How does an antibody grip a surface where positive and negative charges lie side by side? This site on FAD synthase (ribL) from Halorubrum lacusprofundi mixes arginines with acidic side chains and offers only a few hydrophobic footholds. Covering a charged group costs it some of its water, so a binder has to supply a suitable partner in return.

The target sequence: MTRVVAQGTFDLLHPGHVHYLEDAATYGDELHAIVARRTNVTHKPAPILCAEQRRDMVAALTAVDEAHLGHPEDVFVPIQRLDPDVIVLGFDQHHDEADIAAALAERGIDCRVERASGRDPRYEDELLSSGDIVDRILKQRGSDCDGAREGQR

The starting antibody Fv: VH: EVQLVQSGAEVKKPGESLKISCKGSGYSFTTYYIGWVRQMPGKGLEWMGFIFPTDSDTKYSPSFQGQVTISADKSISTAYLQWSSLKASDTAMYYCAKPWRFGDMYPFDYWGQGTLVTVSS VL: DIVMTQSPDSLAVSLGERATINCKSSQSILYSAENKNYLAWYQQKPGQPPKLLIYWASTLESGVPDRFSGSGSGTDFTLTISSLQAEDVAVYYCQQYIRLPHTFGQGTKVEIK

This is the structural model for those sequences.
Amino acid sequence: MTRVVAQGTFDLLHPGHVHYLEDAATYGDELHAIVARRTNVTHKPAPILCAEQRRDMVAALTAVDEAHLGHPEDVFVPIQRLDPDVIVLGFDQHHDEADIAAALAERGIDCRVERASGRDPRYEDELLSSGDIVDRILKQRGSDCDGAREGQR
Amino acid sequence: EVQLVQSGAEVKKPGESLKISCKGSGYSFTTYYIGWVRQMPGKGLEWMGFIFPTDSDTKYSPSFQGQVTISADKSISTAYLQWSSLKASDTAMYYCAKPWRFGDMYPFDYWGQGTLVTVSS
Amino acid sequence: DIVMTQSPDSLAVSLGERATINCKSSQSILYSAENKNYLAWYQQKPGQPPKLLIYWASTLESGVPDRFSGSGSGTDFTLTISSLQAEDVAVYYCQQYIRLPHTFGQGTKVEIK
């Protein structure tokens, strides 16, 4: 059996997320997706949707066998609990493969680190990031406000 | 040396609550699932469920879901099996056990000595 | 749930003779990519907790005598004791651990004839 882990925020789902998870699934027999907790999203805007809703949406994707909430303090806890064979990083994820591999080895996790391919746009006006979706919403529905209106960016 | 030490035998009446314990030592308690197995008098082994103490991720056999509560206190390396209202049919030997590796797809290599629970009017 | 069925329910064997216990799963527990069967065998002597004997269908746990062996694949598995000793009087259980819940077989009692 080859167990694969993918990890991400998975806020507003878009075709980039689906591609990532489908590509990750090709590395093995079971795909487990770990949905990051708000407390672990420190280098970009907080997600719009709560972690439980994001997990449930990811769990509904055909490529995903099970979706899990991340640990609020240590992102490696669910990875250790699952003891996967392969971790697939997202195309644009900021983590270095070597740094992740070192952290896994330190914890006794015997796991290969891979990185998913990117997805090119297929359709005119296609949105491939949660940020792009938020920007579109604000442009189309948020223009009635003169002051700073909170939005996801 | 790895040890799982369970609380002593219990004699109870139907309707009473009960919490039995399993203390692990000699290994990293928080990084292994710890499971519970029931053995009714003269019967075989039944997998009840297990818990990952670090994050309290808990899985139950469908036969035991809602019938018992599995919990852990990682600060004292102890797992628990708990009933809110015992039935005579809960009379059994209860074992705790741990797998030989972290992860949810490994067999049990260390077992507690067992806790006999007797429920009778 | 994957149902594990053992046969026979009990077995009487003379000292020094071969004992054979069968275990059948309701679904395949073979992971073909790595050729591993997620099957364990346990021994439970009277008044004691179970003890792991074999995992991955055929791998002996450390400290287990080599008169014990496991075989089989997919859905059909066998535990063999090549020369029964007095201390082997016990109930033997198979278990699958490929999918939750990790179900046990009903057990096979081995006695001296």

Every structure and outcome here is a model's prediction, and experiments might show something different. Residues are numbered sequentially along each chain, and each trial modifies the template, meaning the best design so far.

At the start, heavy-chain Tyr33, Phe52, Asp55 and Asp57 surround target Arg81. Heavy-chain Lys59, Arg101 and Asp104 form salt bridges with target Glu66, Asp83 and Arg3, respectively, while the light chain's CDR-L1 loop lies beside the target's N-terminus.

## Trial 1: Glutamine in CDR-H1

Would you say heavy-chain T31Q makes a better or a worse binder? A worse one, by prediction.

Heavy-chain Thr31 rests against Gln80 on a target helix. Glutamine is also polar, but longer and more flexible, and it may fit that space poorly. The variant has no reliable modelled pose in which to check this. The template stays as it is.

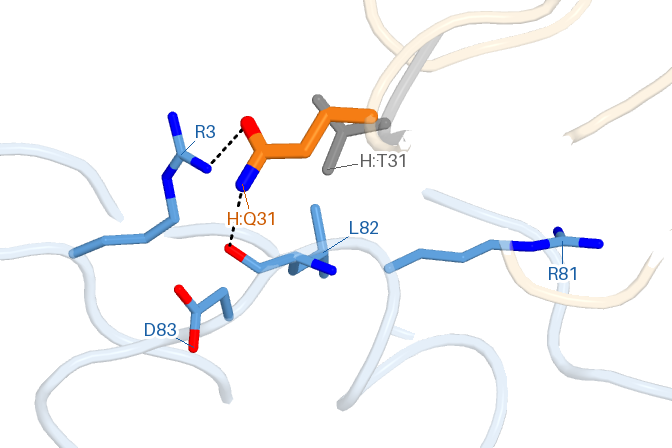
Heavy-chain T31Q, with the old binder laid onto the new pose, showing the old side chain in gray, the new one in orange, and target Arg3, Arg81, Leu82 and Asp83 in blue. Each close-up shows one of several predicted models, with close polar atoms joined by dashes; the text counts only contacts that most of the models share.

## Trial 2: Tryptophan and arginine

Is heavy-chain F52W + light-chain A33R an upgrade? No, it is a predicted downgrade, and neither swap is kept.

Heavy-chain Phe52 lies against target Arg81, and light-chain Ala33 just grazes target Asp29. Both swaps add bulk, so crowding is plausible. But the new complex cannot be placed with confidence, and we cannot tell which swap is responsible.

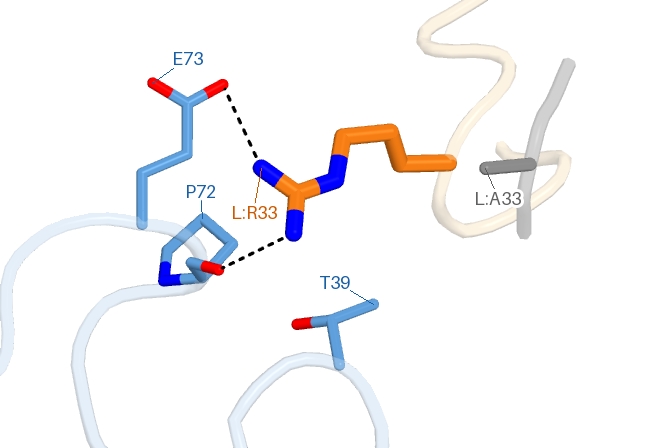
Light-chain A33R, with the old binder overlaid on the new pose and target Thr39, Pro72 and Glu73 drawn.

## Trial 3: Near the target's N-terminus

What is the likely effect of heavy-chain M105T + light-chain Y38M? A loss in predicted binding, so the template stands.

Heavy-chain Met105, in CDR-H3, leans on target Met1 and Arg3, while light-chain Tyr38 only brushes that same Met1. Threonine may be too short to replace methionine's flexible, nonpolar reach. With two swaps and no dependable pose, that remains a guess.

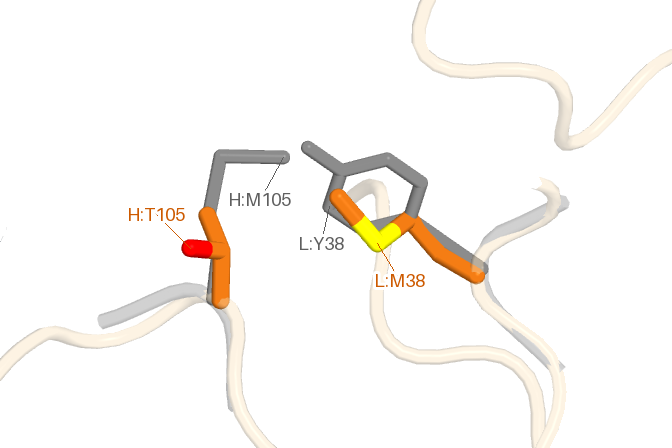
Heavy-chain M105T + light-chain Y38M, with the old binder laid onto the new pose and no target residue near enough to draw.

## Trial 4: Neighbours in CDR-L1

Does light-chain A33S + E34H improve on the template? Yes, it is a predicted improvement.

Light-chain Glu34 holds a negative charge close to target Asp85, whereas His34 hydrogen-bonds to that aspartate. Next door, light-chain Ser33 exchanges alanine's faint contact with target Asp29 for packing on target Thr2 and a hydrogen bond to the backbone of target Met1. Light-chain Ser32 now bonds to that backbone too, although heavy-chain Thr31 eases away from target Gln80.

Relieved repulsion and new hydrogen bonds could both contribute, and the trial does not separate them. Both swaps enter the template.

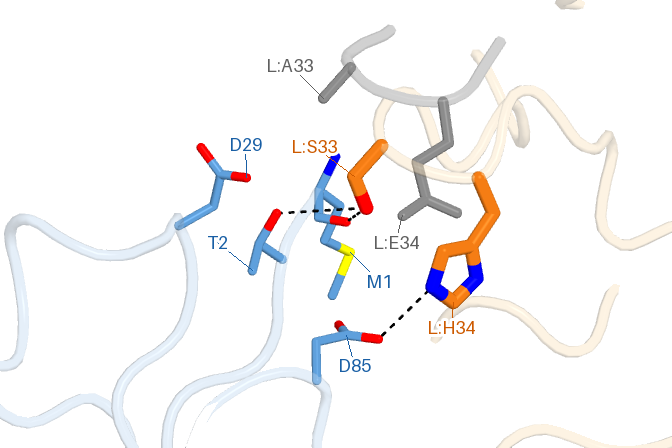
Light-chain A33S + E34H beside target Met1, Thr2, Asp29 and Asp85.

## Trial 5: A charge on each chain

Does heavy-chain T31K + light-chain H34E give us a better or a worse binder? A far worse one is predicted, and the pair is dropped.

In the template, heavy-chain Thr31 only skims target Gln80, and light-chain His34 bonds to target Asp85. Restoring glutamate probably brings back the repulsion between acids, but the pose is too uncertain to show what either swap does.

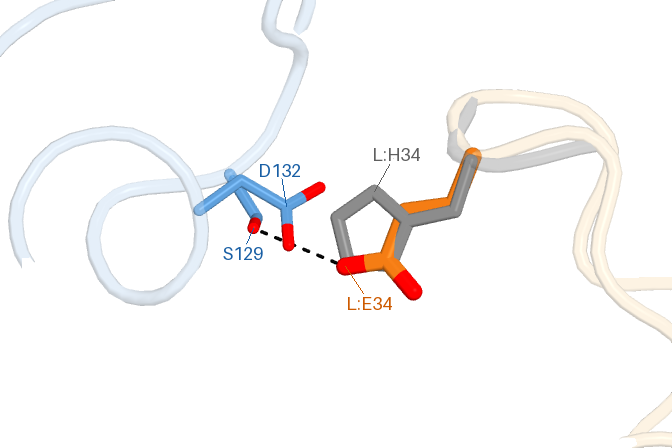
Light-chain H34E, with the old binder superimposed on the new pose and target Ser129 and Asp132 drawn.

## Trial 6: Lysine alone

Is heavy-chain T31K by itself an upgrade? No, it is computed to be a large downgrade.

So lysine does harm even with light-chain His34 in place. Threonine's slight contact with target Gln80 hardly explains so large an effect, and no trustworthy pose emerges. Since glutamine also loses here, the position may need a short side chain. The template keeps threonine.

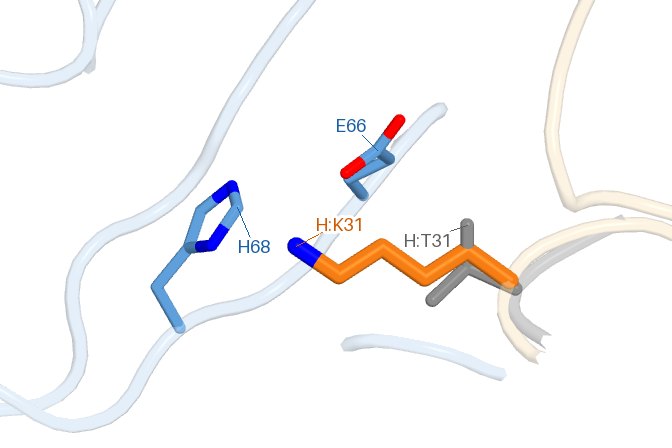
Heavy-chain T31K, with the old binder laid onto the new pose and target Glu66 and His68 drawn.

## Trial 7: Leucine and glutamate

What should we expect from heavy-chain T31L + light-chain H34E? A large loss in modelled binding, leaving the template unchanged.

Leucine replaces the threonine near target Gln80 with something bigger and nonpolar, while glutamate removes the histidine that bonds to target Asp85. The result fits a preference for a short residue at heavy-chain position 31, but leucine is not tested alone, and the new contacts are unresolved.

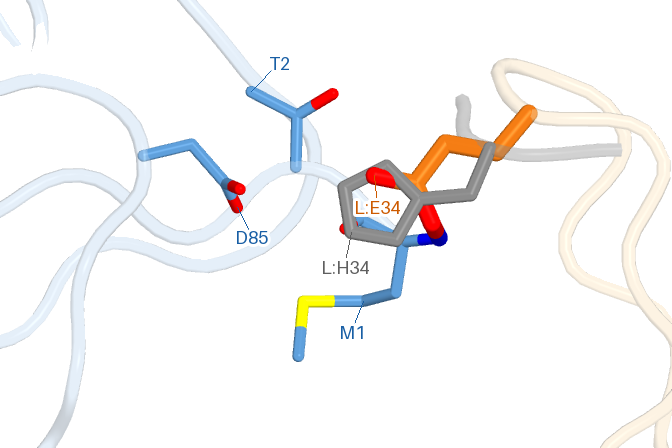
Light-chain H34E, with the old binder overlaid on the new pose and target Met1, Thr2 and Asp85 drawn.

## Trial 8: Phenylalanine and glutamate

Is heavy-chain Y106F + light-chain H34E an improvement over the template? No, the prediction is a long step backward, and neither swap stays.

Heavy-chain Tyr106 hydrogen-bonds to target Asp83, as light-chain His34 does to target Asp85. Neither phenylalanine's ring nor glutamate's carboxylate can donate such a bond, so both target acids presumably lose a partner. No credible pose confirms this, and the blame cannot be divided.

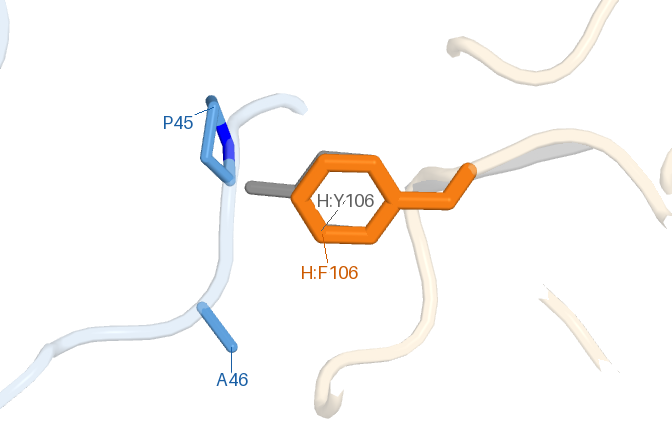
Heavy-chain Y106F, with the old binder superimposed on the new pose and target Pro45 and Ala46 drawn.

## Trial 9: Alanine in CDR-H2

How would you judge heavy-chain T54A, better or worse? Far better, according to the prediction.

Heavy-chain Thr54 sits against target Val77. Alanine keeps that contact, and its backbone gains a hydrogen bond to target His71. Heavy-chain Thr31 also settles back onto target Gln80. A reasonable inference is that removing threonine's branch lets the loop seat more comfortably against the helix. Alanine joins the template.

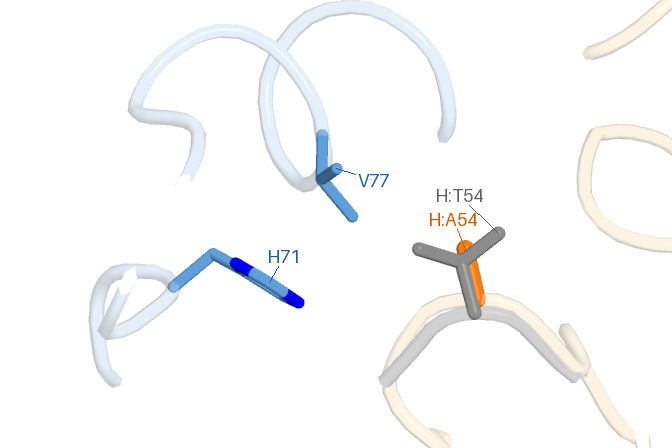
Heavy-chain T54A with target His71 and Val77.

## Trial 10: Histidine in CDR-H2

Is heavy-chain K59H an upgrade? No, it is a steep downgrade in predicted binding.

Heavy-chain Lys59 forms a salt bridge with target Glu66. Histidine, shorter and mostly neutral, finds no lasting contact. Elsewhere, light-chain Tyr31 and Ser33 gain hydrogen bonds to the target's N-terminal backbone, but packing is lost between heavy-chain Tyr106 and target Asp83, and between light-chain Tyr31 and target Asp85. The missing salt bridge is the likeliest cause, and the swap is discarded.

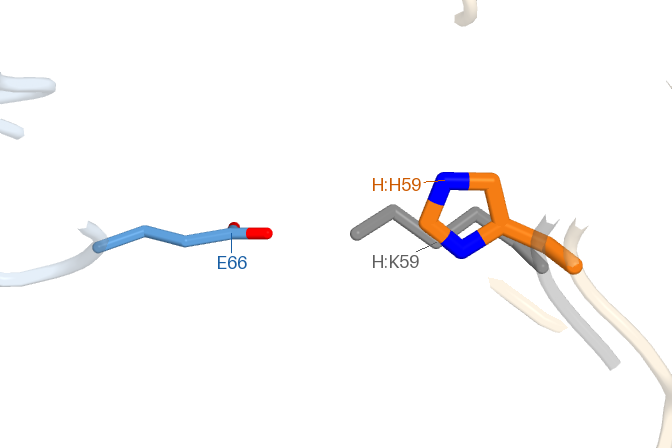
Heavy-chain K59H with target Glu66.

## Trial 11: Arginine at the same position

What is heavy-chain K59R likely to do? It brings a predicted gain in binding.

Arginine preserves lysine's salt bridge to target Glu66, supporting the idea that this position needs a long, positive side chain. Its broad guanidinium group may meet the carboxylate more favorably, though it also sits near the like charge of target Arg81. The contacts alone do not explain the advantage over lysine. Arginine is carried forward.

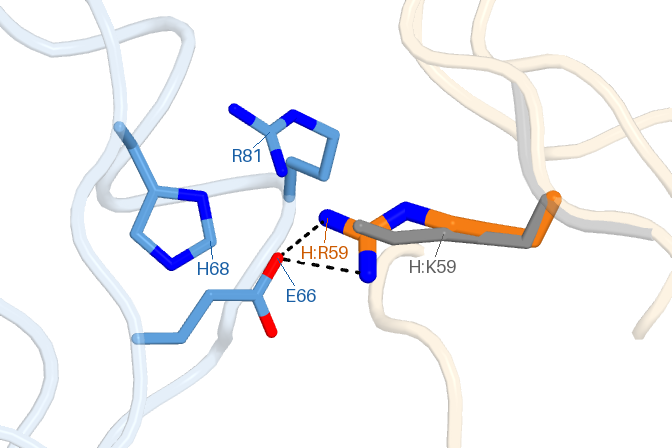
Heavy-chain K59R with target Glu66, His68 and Arg81.

## Trial 12: Serine in CDR-H2

Does heavy-chain A54S improve on the template? No, it is predicted to be on par, so alanine stays.

Serine still touches target Val77 but lacks the backbone hydrogen bond to target His71. That bond is therefore unlikely to be the main reason alanine beats threonine. Serine and alanine are both small and unbranched, which seems the better explanation.

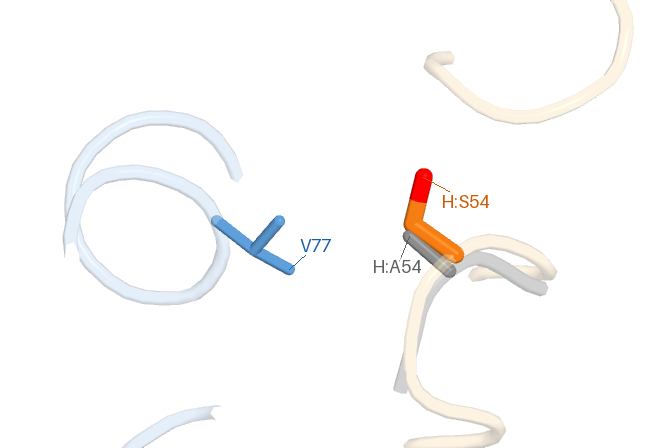
Heavy-chain A54S beside target Val77.

## Trial 13: A different ring in CDR-H3

Would heavy-chain Y106H make this a better or a worse binder? A worse one, as modelled.

Heavy-chain Tyr106 both hydrogen-bonds to target Asp83 and presses against it, while histidine scarcely reaches it. Histidine can donate a hydrogen bond, but this position apparently needs tyrosine's length as well. The template retains tyrosine.

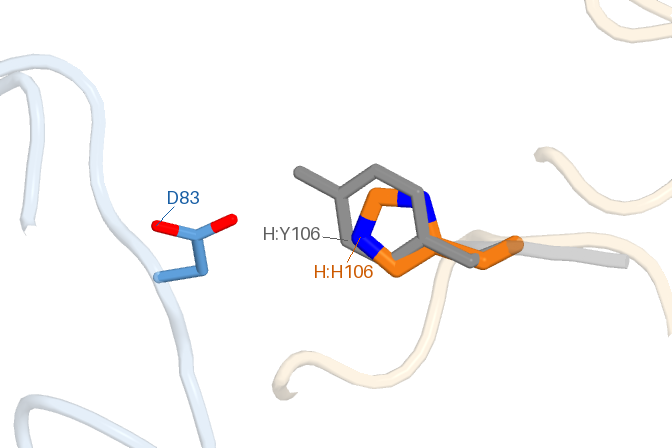
Heavy-chain Y106H with target Asp83.

## Trial 14: Arginine and valine in CDR-L1

Is light-chain Y31R + S32V an upgrade? No, the computed result is a downgrade, and the template holds.

Light-chain Tyr31 lies against target Met1 and hydrogen-bonds to target Asp85 and the backbone of target Arg3. Arginine keeps the Met1 contact, bonds to its backbone and forms a salt bridge with Asp85, but gives up the Arg3 bond. Light-chain Val32 loses serine's hydrogen bond to target Met1, and light-chain Ser33 loses its backbone-to-backbone bond there. In the heavy chain, Met105 gains packing on target Met1, while Tyr106 loses packing on target Asp83.

The new salt bridge seems not to repay the disturbed network, although neither swap can be blamed alone.

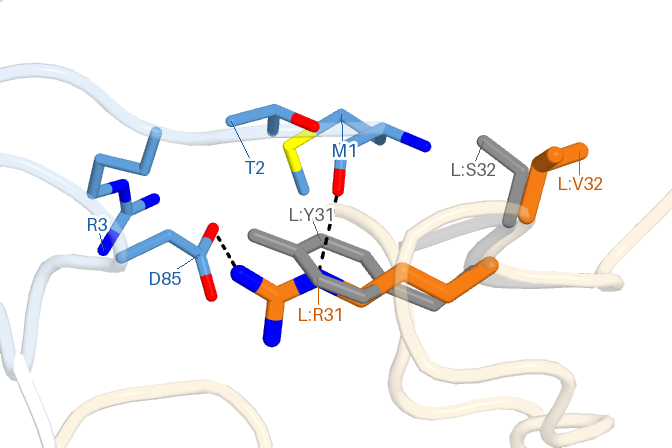
Light-chain Y31R + S32V with target Met1, Thr2, Arg3 and Asp85.

## What does this target want?

The best design overall carries heavy-chain T54A + K59R and light-chain A33S + E34H. It is predicted to bind far better than the start, with a confidently modelled interface.

Its sequence: VH: EVQLVQSGAEVKKPGESLKISCKGSGYSFTTYYIGWVRQMPGKGLEWMGFIFPADSDTRYSPSFQGQVTISADKSISTAYLQWSSLKASDTAMYYCAKPWRFGDMYPFDYWGQGTLVTVSS VL: DIVMTQSPDSLAVSLGERATINCKSSQSILYSSHNKNYLAWYQQKPGQPPKLLIYWASTLESGVPDRFSGSGSGTDFTLTISSLQAEDVAVYYCQQYIRLPHTFGQGTKVEIK

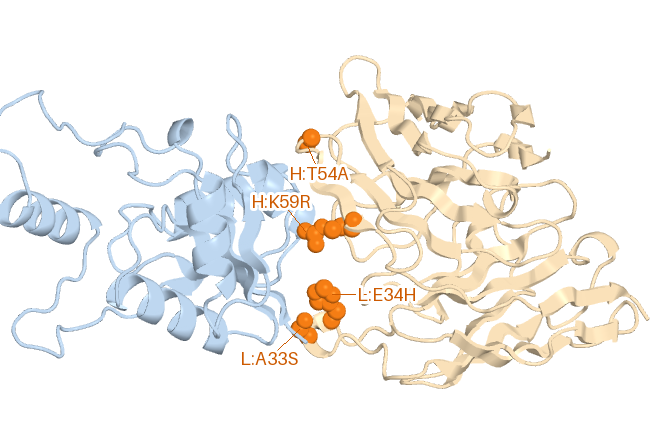
The whole final complex, with the target in pale blue, the binder in pale orange and the side chains that differ from the start as orange spheres.

The modelled interface centres on aromatic rings and paired charges. Heavy-chain Tyr33, Phe52, Asp55 and Asp57 enclose target Arg81. Heavy-chain Arg101 and Phe102 engage target Asp83 and the loop around target Gly108, while heavy-chain Asp104 and Met105 meet target Arg3. None of these binder residues is varied alone, so their importance is inferred mainly from structure.

In the heavy chain, the predictions favor threonine at position 31, a small unbranched residue at 54 against target Val77, a long positive side chain at 59 (preferably arginine) for target Glu66, and tyrosine at 106 for target Asp83. In the light chain, they favor Tyr31, Ser32, Ser33 and His34 as a hydrogen-bonding group along the target's N-terminus and Asp85. They argue against longer side chains at heavy-chain position 31, against shortening the residues that reach the target's acids, and probably against placing another acid beside target Asp85.